The target is a CHC2 zinc finger domain-containing protein from Bacteroidales, possibly represented here by a single domain. The binder is an 84-residue helical minibinder.

Target sequence: MERTEIDAMRHIPLADFLARLGHEPVRRSGNELWYRAPYRNERTPSFRVNVAKQLWYDFGTGKGGDIFTLAGEFIGSNDFMEQVKFIAETANMPMPVPEVSKPTFLPKPSEPAFEGVEA

Starting binder sequence: MTLEELERELGEILDLYFDVAAGGKLPPEAEKIRRTFRRIEAALKKLAAEASGEDSDIVKEWAKGFKKFRREFEDALAEAEKKQ

Computed backbone of the complex, before any changes:
């Protein structure tokens, strides 16, 4: 597994990722971008991106997170490697080959909902 | 409160939430935050009552999401108080 590719994904701006998926903000205010929820039909913008922190929150569902959890909402999956695959395809990045380490059953403490981004 | 004002208030309180919950910062004024919770919930209730049909259902879903958010933020405020 290429950690540098995962770290590069963390640096993709959420707005750029959403734009590649065909979604543009309906309101901009300083560090805040408001969208109609990109993965569900919504009349009022309830989805917020903070561009300084690169975090999103969907006020209509009470969910939020980073680019990986956002990918999870689009594909309906909490599987980190499926989220990575979706991001790679969306951003035209090389697909990181999943590294099959010795124990694939050992859970990596990789992604709590608001894990700090490592630069 | 208008819908635009509600959305602005939501953005501000969400930003504070991320600072506290994800950034580990102390909240600036817990009483002001709790007052904002009350305003937002009142606005959601009013909008749900003023909307009809599907719009009312959508606003009710927003109220559910905000209730979860408020609970999470109240927990974060309580943690910050323990550090004082």
């Amino acid at each position: 597994m290429e950690r540098t590719e995962i770290d590069a994904m963390r640096h993709i701006p959420l707005a750029d990722f959403l734009a590649r998926l065909g979604h543009e903000p309906v309101r901009r205010s300083g560090n805040e971008l408001w969208y109609r929820a990109p993965y569900r039909n919504e009349r009022t913008p309830s989805f917020r991106v903070n561009v300084a922190k690169q975090l999103w929150y969907d006020f209509g569902t009470g969910k939020g997170g980073d680019i990986f959890t956002l990918a999870g909402e689009f594909i309906g999956s909490n599987d980190f490697m499926e989220q990575v695959k979706f991001i790679a395809e969306t951003a035209n990045m090389p697909m990181p080959v999943p590294e099959v380490s010795k124990p694939t059953f050992l859970p990596k403490p990789s992604e709590p909902a608001f894990e700090g981004v490592e630069a | 409160m208008t819908l635009e004002e509600l959305e602005r208030e939501l953005g501000e309180i969400l930003d504070l939430y991320f600072d506290v919950a994800a950034g580990g910062k102390l909240p600036p004024e817990a009483e002001k935050i709790r007052r904002t919770f009350r305003r937002i919930e009142a606005a959601l209730k009013k909008l749900a009552a003023e909307a009809s049909g599907e719009d009312s259902d959508i606003v009710k879903e927003w109220a559910k999401g905000f209730k979860k958010f408020r609970r999470e933020f109240e927990d974060a405020l309580a943690e910050a108080e323990k550090k004082q």

The site on the target combines strand residues, including Arg27, Glu32, Trp34, Arg48, Asn50 and Leu55 to Tyr57, with loop residues, including Arg40, Glu42 to Ser46, Lys53 and Phe59 to Thr61. The binder faces it with helices 1 and 3. All structures and binding effects described here are computed, and none is measured. Each design is compared with the parent sequence, the best binder found up to that point.

## Position 62

Trp62Tyr, in helix 3 of the binder, ranks better and enters the parent sequence. Tryptophan only grazes the target's Ser46 and Phe59, whereas tyrosine packs against both and against Thr44. The pose shifts, bringing binder Leu14 onto target Phe59 and binder Lys68 onto target Gly62. The smaller ring may let the helices settle closer.

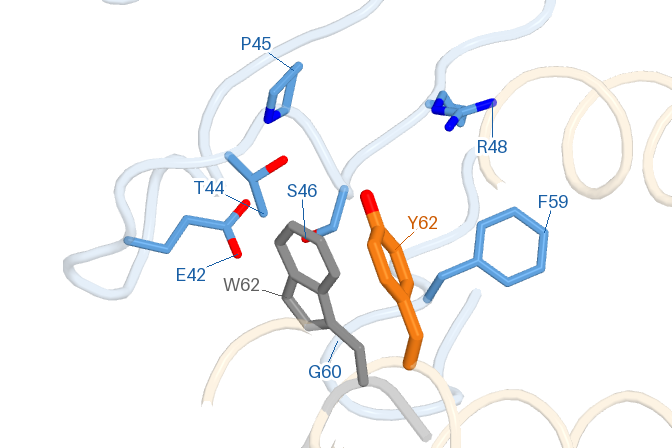
Trp62Tyr near target Thr44, Ser46 and Phe59, with the old side chain gray, the new one orange and target residues blue. Dashes in these pictures mark polar contacts in a single prediction; only those that persist from model to model count as bonds in the text.

## Position 69

Predicted binding is improved by Phe69Met, which is kept. Both side chains pack from helix 3 against the target's Tyr57 and Phe59, but flexible methionine may fit these rings more easily. Elsewhere, binder Asp15 gains a backbone hydrogen bond to target Lys53, binder Ile58 meets target Pro45, and binder Glu61 hydrogen-bonds to target Ser46.

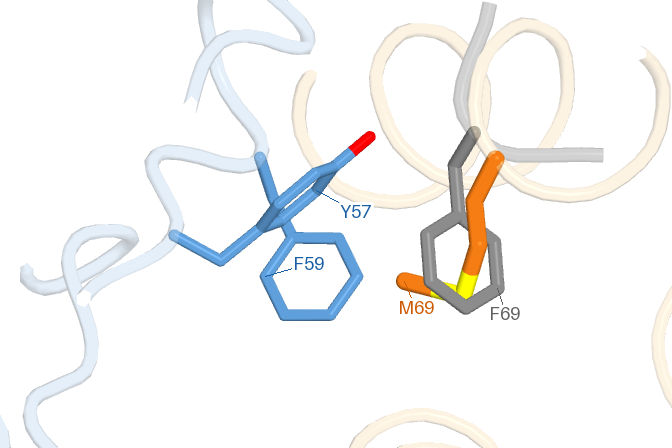
Phe69Met beside target Tyr57 and Phe59.

## Positions 22 and 61

Ala22Leu with Glu61Lys ranks better, and both are carried forward. Position 22, in helix 1, barely reaches the target with either residue. In helix 3, Glu61 forms a salt bridge with target Arg40 but lies near the acidic Glu42 and Asp58. Lysine instead pairs with Glu42 and hydrogen-bonds to the side chain and backbone of target Thr44, at the price of a like charge near Arg40. The charge reversal is the likelier cause, although neither mutation is tested alone.

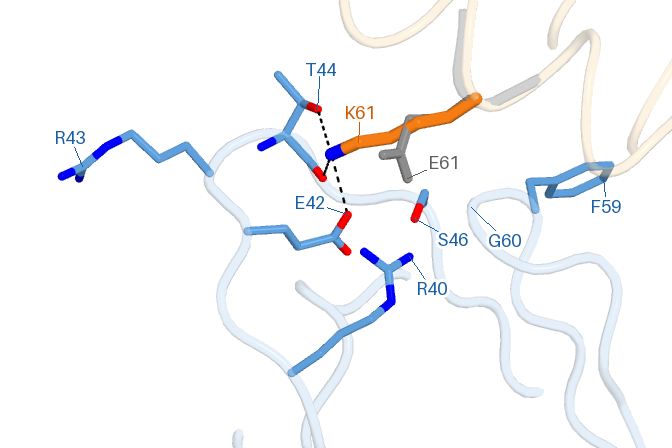
Glu61Lys among target Arg40, Glu42, Thr44 and Ser46.

## Position 7

Glu7Val ranks far worse and is discarded. Valine preserves the packing of this helix 1 position on target Trp34 and adds a backbone hydrogen bond to Arg48, but cannot form the salt bridge with Arg27. Binder Glu54 and Asp57 also lose touch with target Thr44, suggesting that the acid helps position the whole binder.

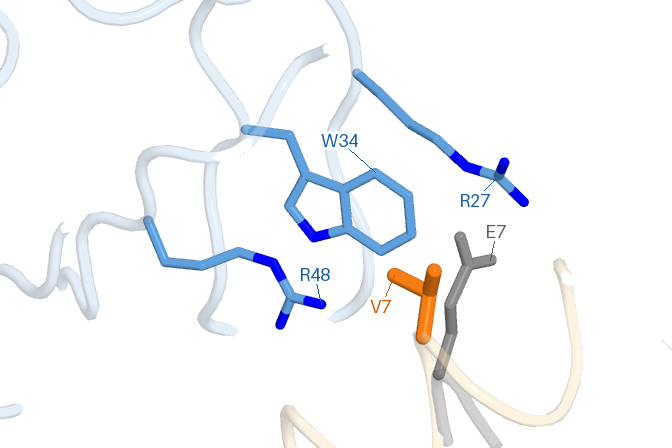
Glu7Val near target Arg27, Trp34 and Arg48.

## Position 10

Leu10Tyr, in helix 1, is computed to be strongly unfavorable and is not kept. Tyrosine still packs on target Phe59, but binder Met69 leaves that ring, and binder Lys61 loses its hydrogen bond to the target's Thr44 backbone. The larger side chain may crowd a surface that both helices share.

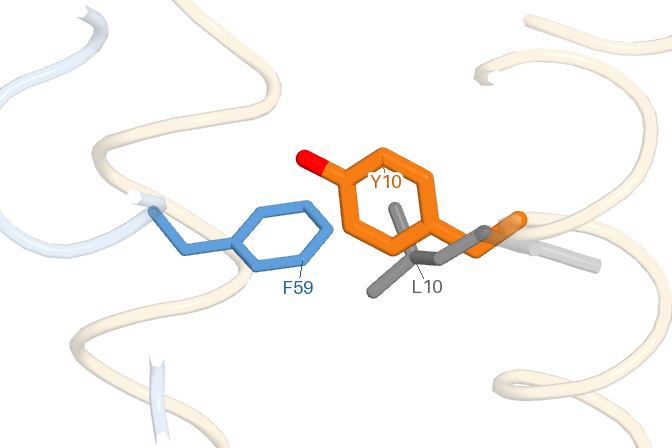
Leu10Tyr beside target Phe59.

## Position 68

Lys68Ala leaves predicted binding essentially unchanged, so the parent sequence stands. Alanine packs from helix 3 on target Gly62 just as lysine does, which suggests that the long charged side chain adds little.

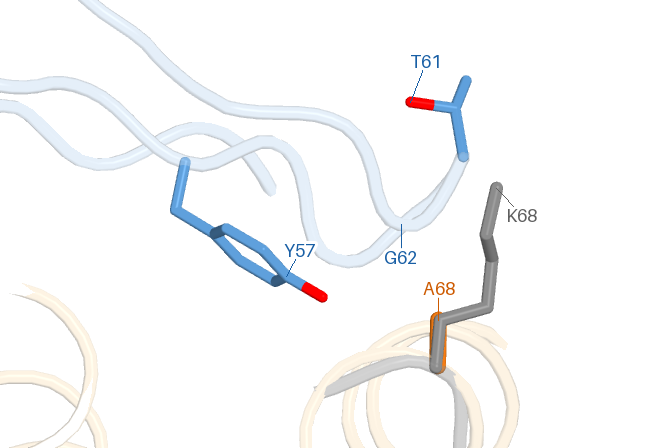
Lys68Ala near target Tyr57, Thr61 and Gly62.

## Position 61

With Lys61Trp, predicted binding is greatly reduced, and lysine stays. Tryptophan packs on the target's Glu42, Thr44 and Gly60 but gives up the salt bridge and hydrogen bonds, while binder Glu54 and Asp57 also lose Thr44. Bulk appears to be a poor substitute for polar pairing at this loop.

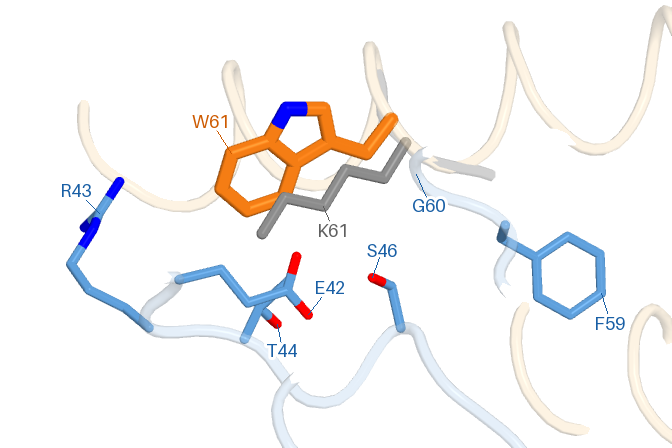
Lys61Trp near target Glu42, Thr44, Ser46 and Gly60.

## Positions 15 and 18

The helix 1 pair Asp15Asn and Phe18Tyr ranks worse and is set aside. Asparagine retains the hydrogen bond to target Asn50, but mere packing replaces the salt bridge and backbone hydrogen bond to Lys53. Tyrosine touches the same target residues as phenylalanine. Either the lost charge or the added hydroxyl could be responsible.

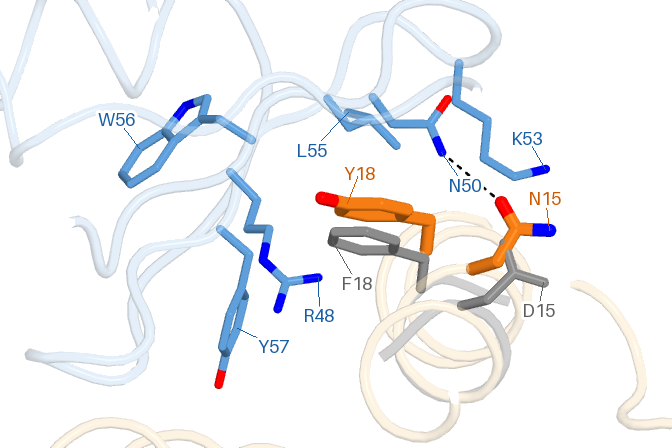
Asp15Asn and Phe18Tyr near target Asn50, Lys53, Leu55 and Tyr57.

## Positions 54 and 65

Glu54Gln with Gly65Val, both in helix 3, ranks far worse, and neither is adopted. Glutamine loses glutamate's contact with target Thr44. Glycine lies close enough for its backbone to hydrogen-bond to target Tyr57 and the Phe59 backbone, and valine replaces these bonds with packing on Tyr57, Phe59 and Gly62. Its branched side chain plausibly holds the helix away, though the mutations are not separated.

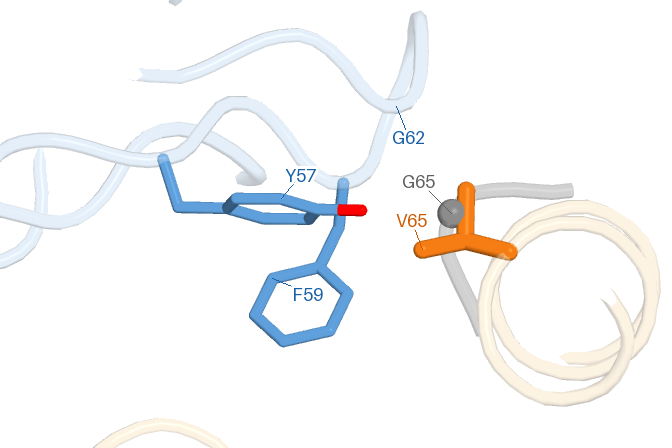
Gly65Val near target Tyr57, Phe59 and Gly62.

## Position 18 with tyrosine

Phe18Tyr alone is computed to be unfavorable and is dropped. The ring still packs on target Asn50, Lys53, Leu55 and Tyr57 but loses Trp56, and binder Asp15 loses its backbone hydrogen bond. The hydroxyl may fit poorly here. Since this mutation is harmful by itself, the earlier paired result cannot be assigned to Asp15Asn.

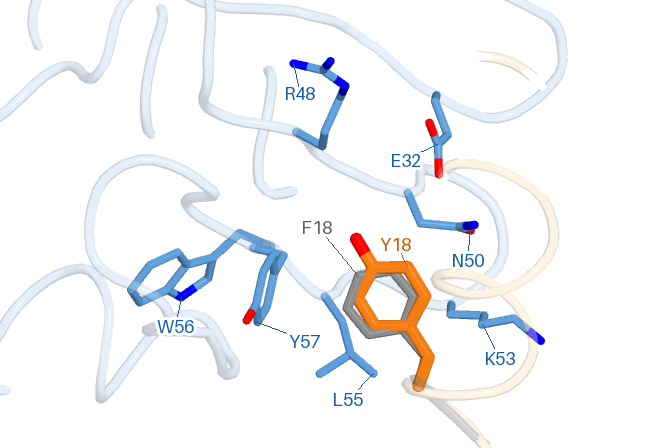
Phe18Tyr among target Asn50, Lys53, Leu55, Trp56 and Tyr57.

## Positions 18 and 62

Predicted binding is sharply reduced by Phe18Trp with Tyr62Glu, and the parent sequence is retained. Tryptophan keeps the partners of phenylalanine. In the parent, Tyr62 hydrogen-bonds to target Arg48 and packs on Phe59; glutamate makes a salt bridge with Arg48 but abandons Phe59. Lost aromatic packing at 62, excess bulk at 18, or both may outweigh the new charge pair.

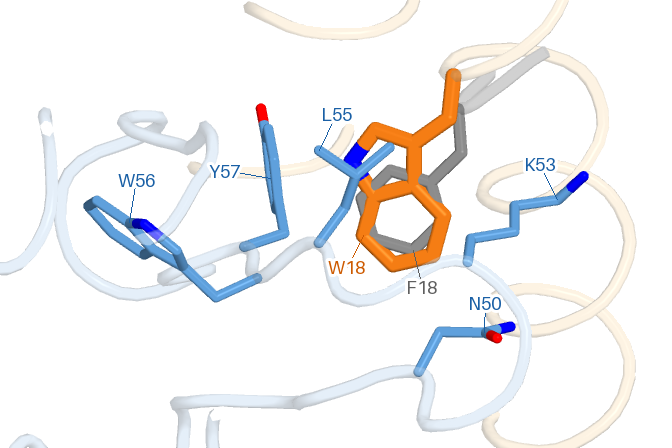
Phe18Trp among target Asn50, Lys53, Leu55, Trp56 and Tyr57.

## Position 18 with leucine

Phe18Leu ranks about the same and is not carried forward. Leucine keeps target Asn50, Lys53 and Leu55 without reaching Trp56 or Tyr57, and the backbone hydrogen bond of binder Asp15 disappears. Those losses seem tolerable, so the cost of tyrosine more likely reflects its polarity or length.

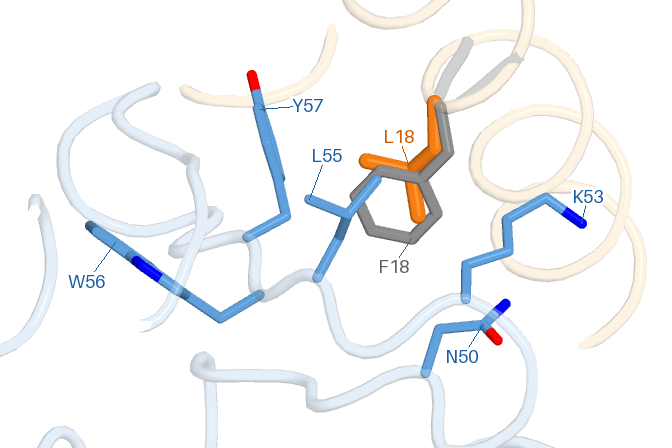
Phe18Leu near target Asn50, Lys53, Leu55, Trp56 and Tyr57.

## Position 11

Gly11Ser is computed to be favorable and joins the parent sequence. Glycine in helix 1 scarcely contacts target Glu32, whereas serine hydrogen-bonds to it. A small hydroxyl side chain appears to supply the acid with a partner while leaving other contacts undisturbed.

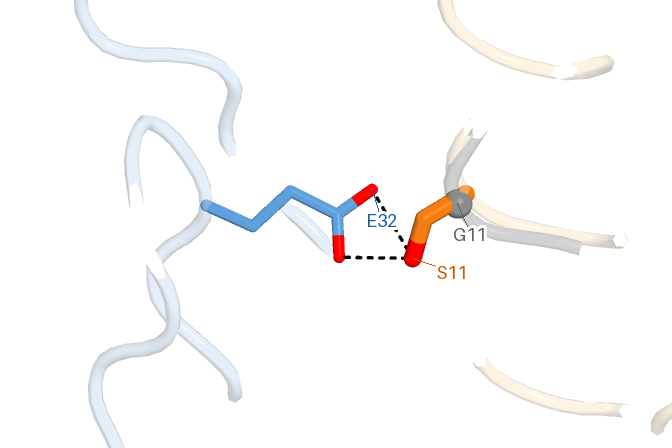
Gly11Ser beside target Glu32.

## Position 58

Ile58Pro ranks worse and is rejected. Isoleucine packs on target Thr44 and Ser46, while proline makes no lasting contact, and binder Glu54 and Asp57 also lose their packing on Thr44. Proline lacks a backbone amide hydrogen and may distort this part of helix 3.

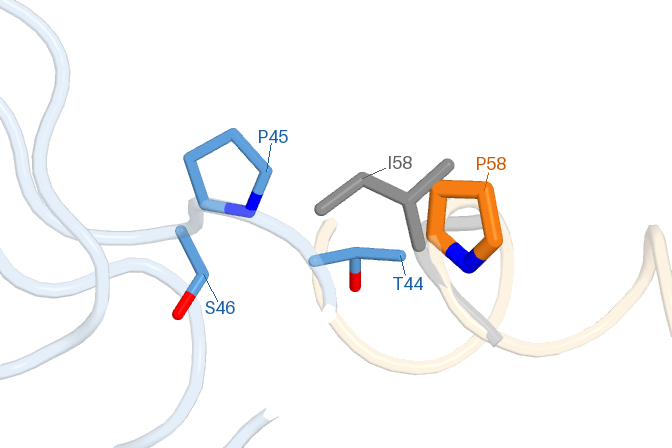
Ile58Pro near target Thr44, Pro45 and Ser46.

## Position 20

Predicted binding is effectively unchanged by Val20Leu, so valine remains. Neither side chain at this helix 1 position steadily contacts the target. Binder Leu22 gains packing on target Lys53 and Leu55 while binder Phe18 loses Lys53, with no evident net effect.

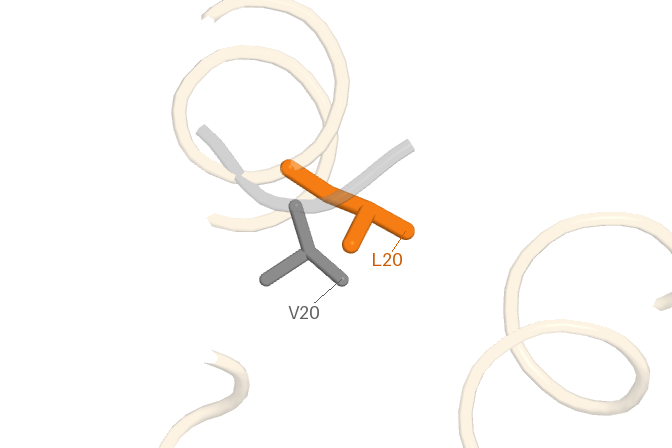
Val20Leu, with no target residue close enough to be drawn.

## Positions 58 and 68

Combining Ile58Pro with Lys68Ala reduces predicted binding, and neither is kept. Proline only brushes target Thr44, and the neighboring packing on that residue is again lost, while alanine still meets target Gly62. Given the single-mutation designs, proline probably accounts for the decline.

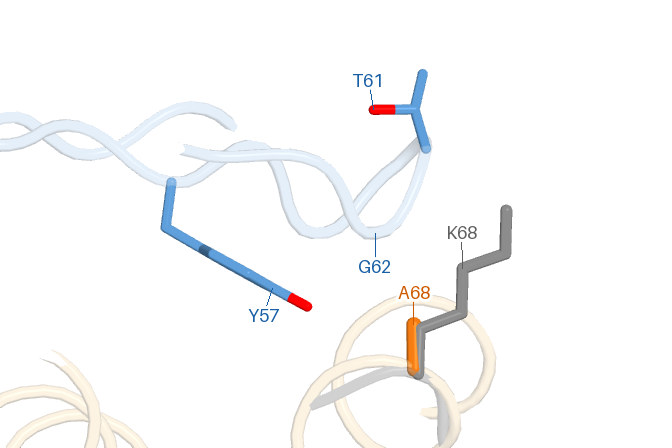
Lys68Ala near target Tyr57, Thr61 and Gly62.

## Position 10 with isoleucine

Leu10Ile ranks worse, so leucine stays. Both isomers pack on target Phe59, and binder Lys64 even gains contacts with target Gly60, so the contacts do not explain the result. Together with the tyrosine design, it suggests that side-chain shape matters here.

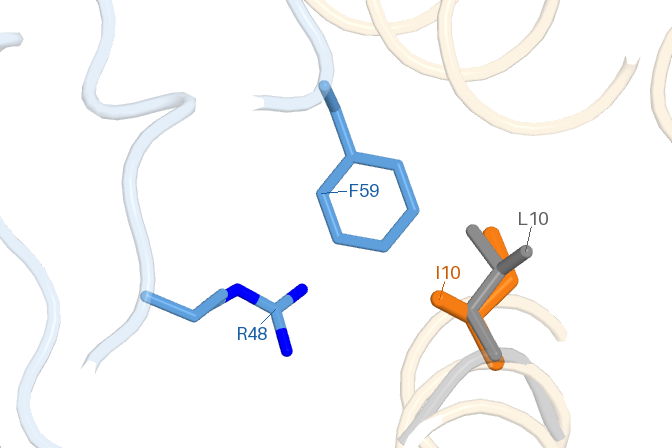
Leu10Ile near target Arg48 and Phe59.

## What the target favors

The best design carries Gly11Ser, Ala22Leu, Glu61Lys, Trp62Tyr and Phe69Met. It ranks far better than the starting binder, and its interface is predicted with confidence.

Final binder sequence: MTLEELERELSEILDLYFDVALGGKLPPEAEKIRRTFRRIEAALKKLAAEASGEDSDIVKKYAKGFKKMRREFEDALAEAEKKQ

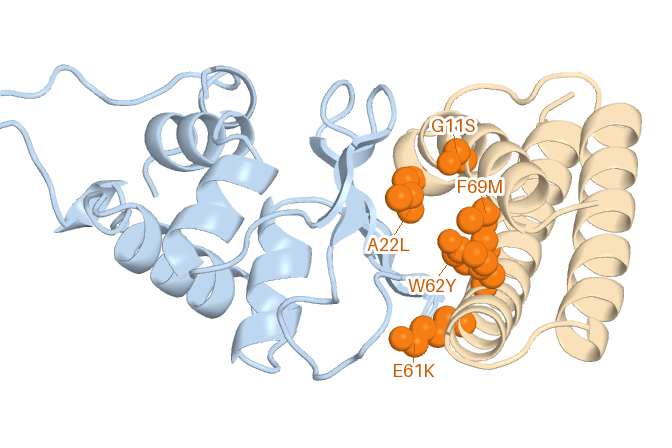
The final complex, with the target pale blue, the binder pale orange and side chains that differ from the start as orange spheres.

The predictions favor a hydrophobic center over the target's Tyr57 and Phe59, built from binder Leu10, Leu14, Tyr62 and a flexible Met69. Within it, binder Gly65 allows close backbone hydrogen bonding and is probably best left small. Binder position 18 suits a nonpolar residue, phenylalanine or leucine, against target Leu55.

Around this center, the predictions favor matched polar groups on the binder: glutamate at 7 near target Arg27 and Trp34, serine at 11 for target Glu32, and lysine at 61 for target Glu42 and Thr44. Binder Ile58 packs on the same loop as Lys61, and binder Asp15 and Asp19 pair with target Lys53, although neither acid is tested alone. Binder positions 20 and 68 tolerate the changes tried.

The binder substitutions to avoid, by these predictions, are valine at 7, tyrosine or isoleucine at 10, tyrosine at 18, proline at 58 and tryptophan at 61. Valine at 65, glutamate at 62, tryptophan at 18 and glutamine at 54 also warrant caution, though each appears only in a strongly unfavorable pair.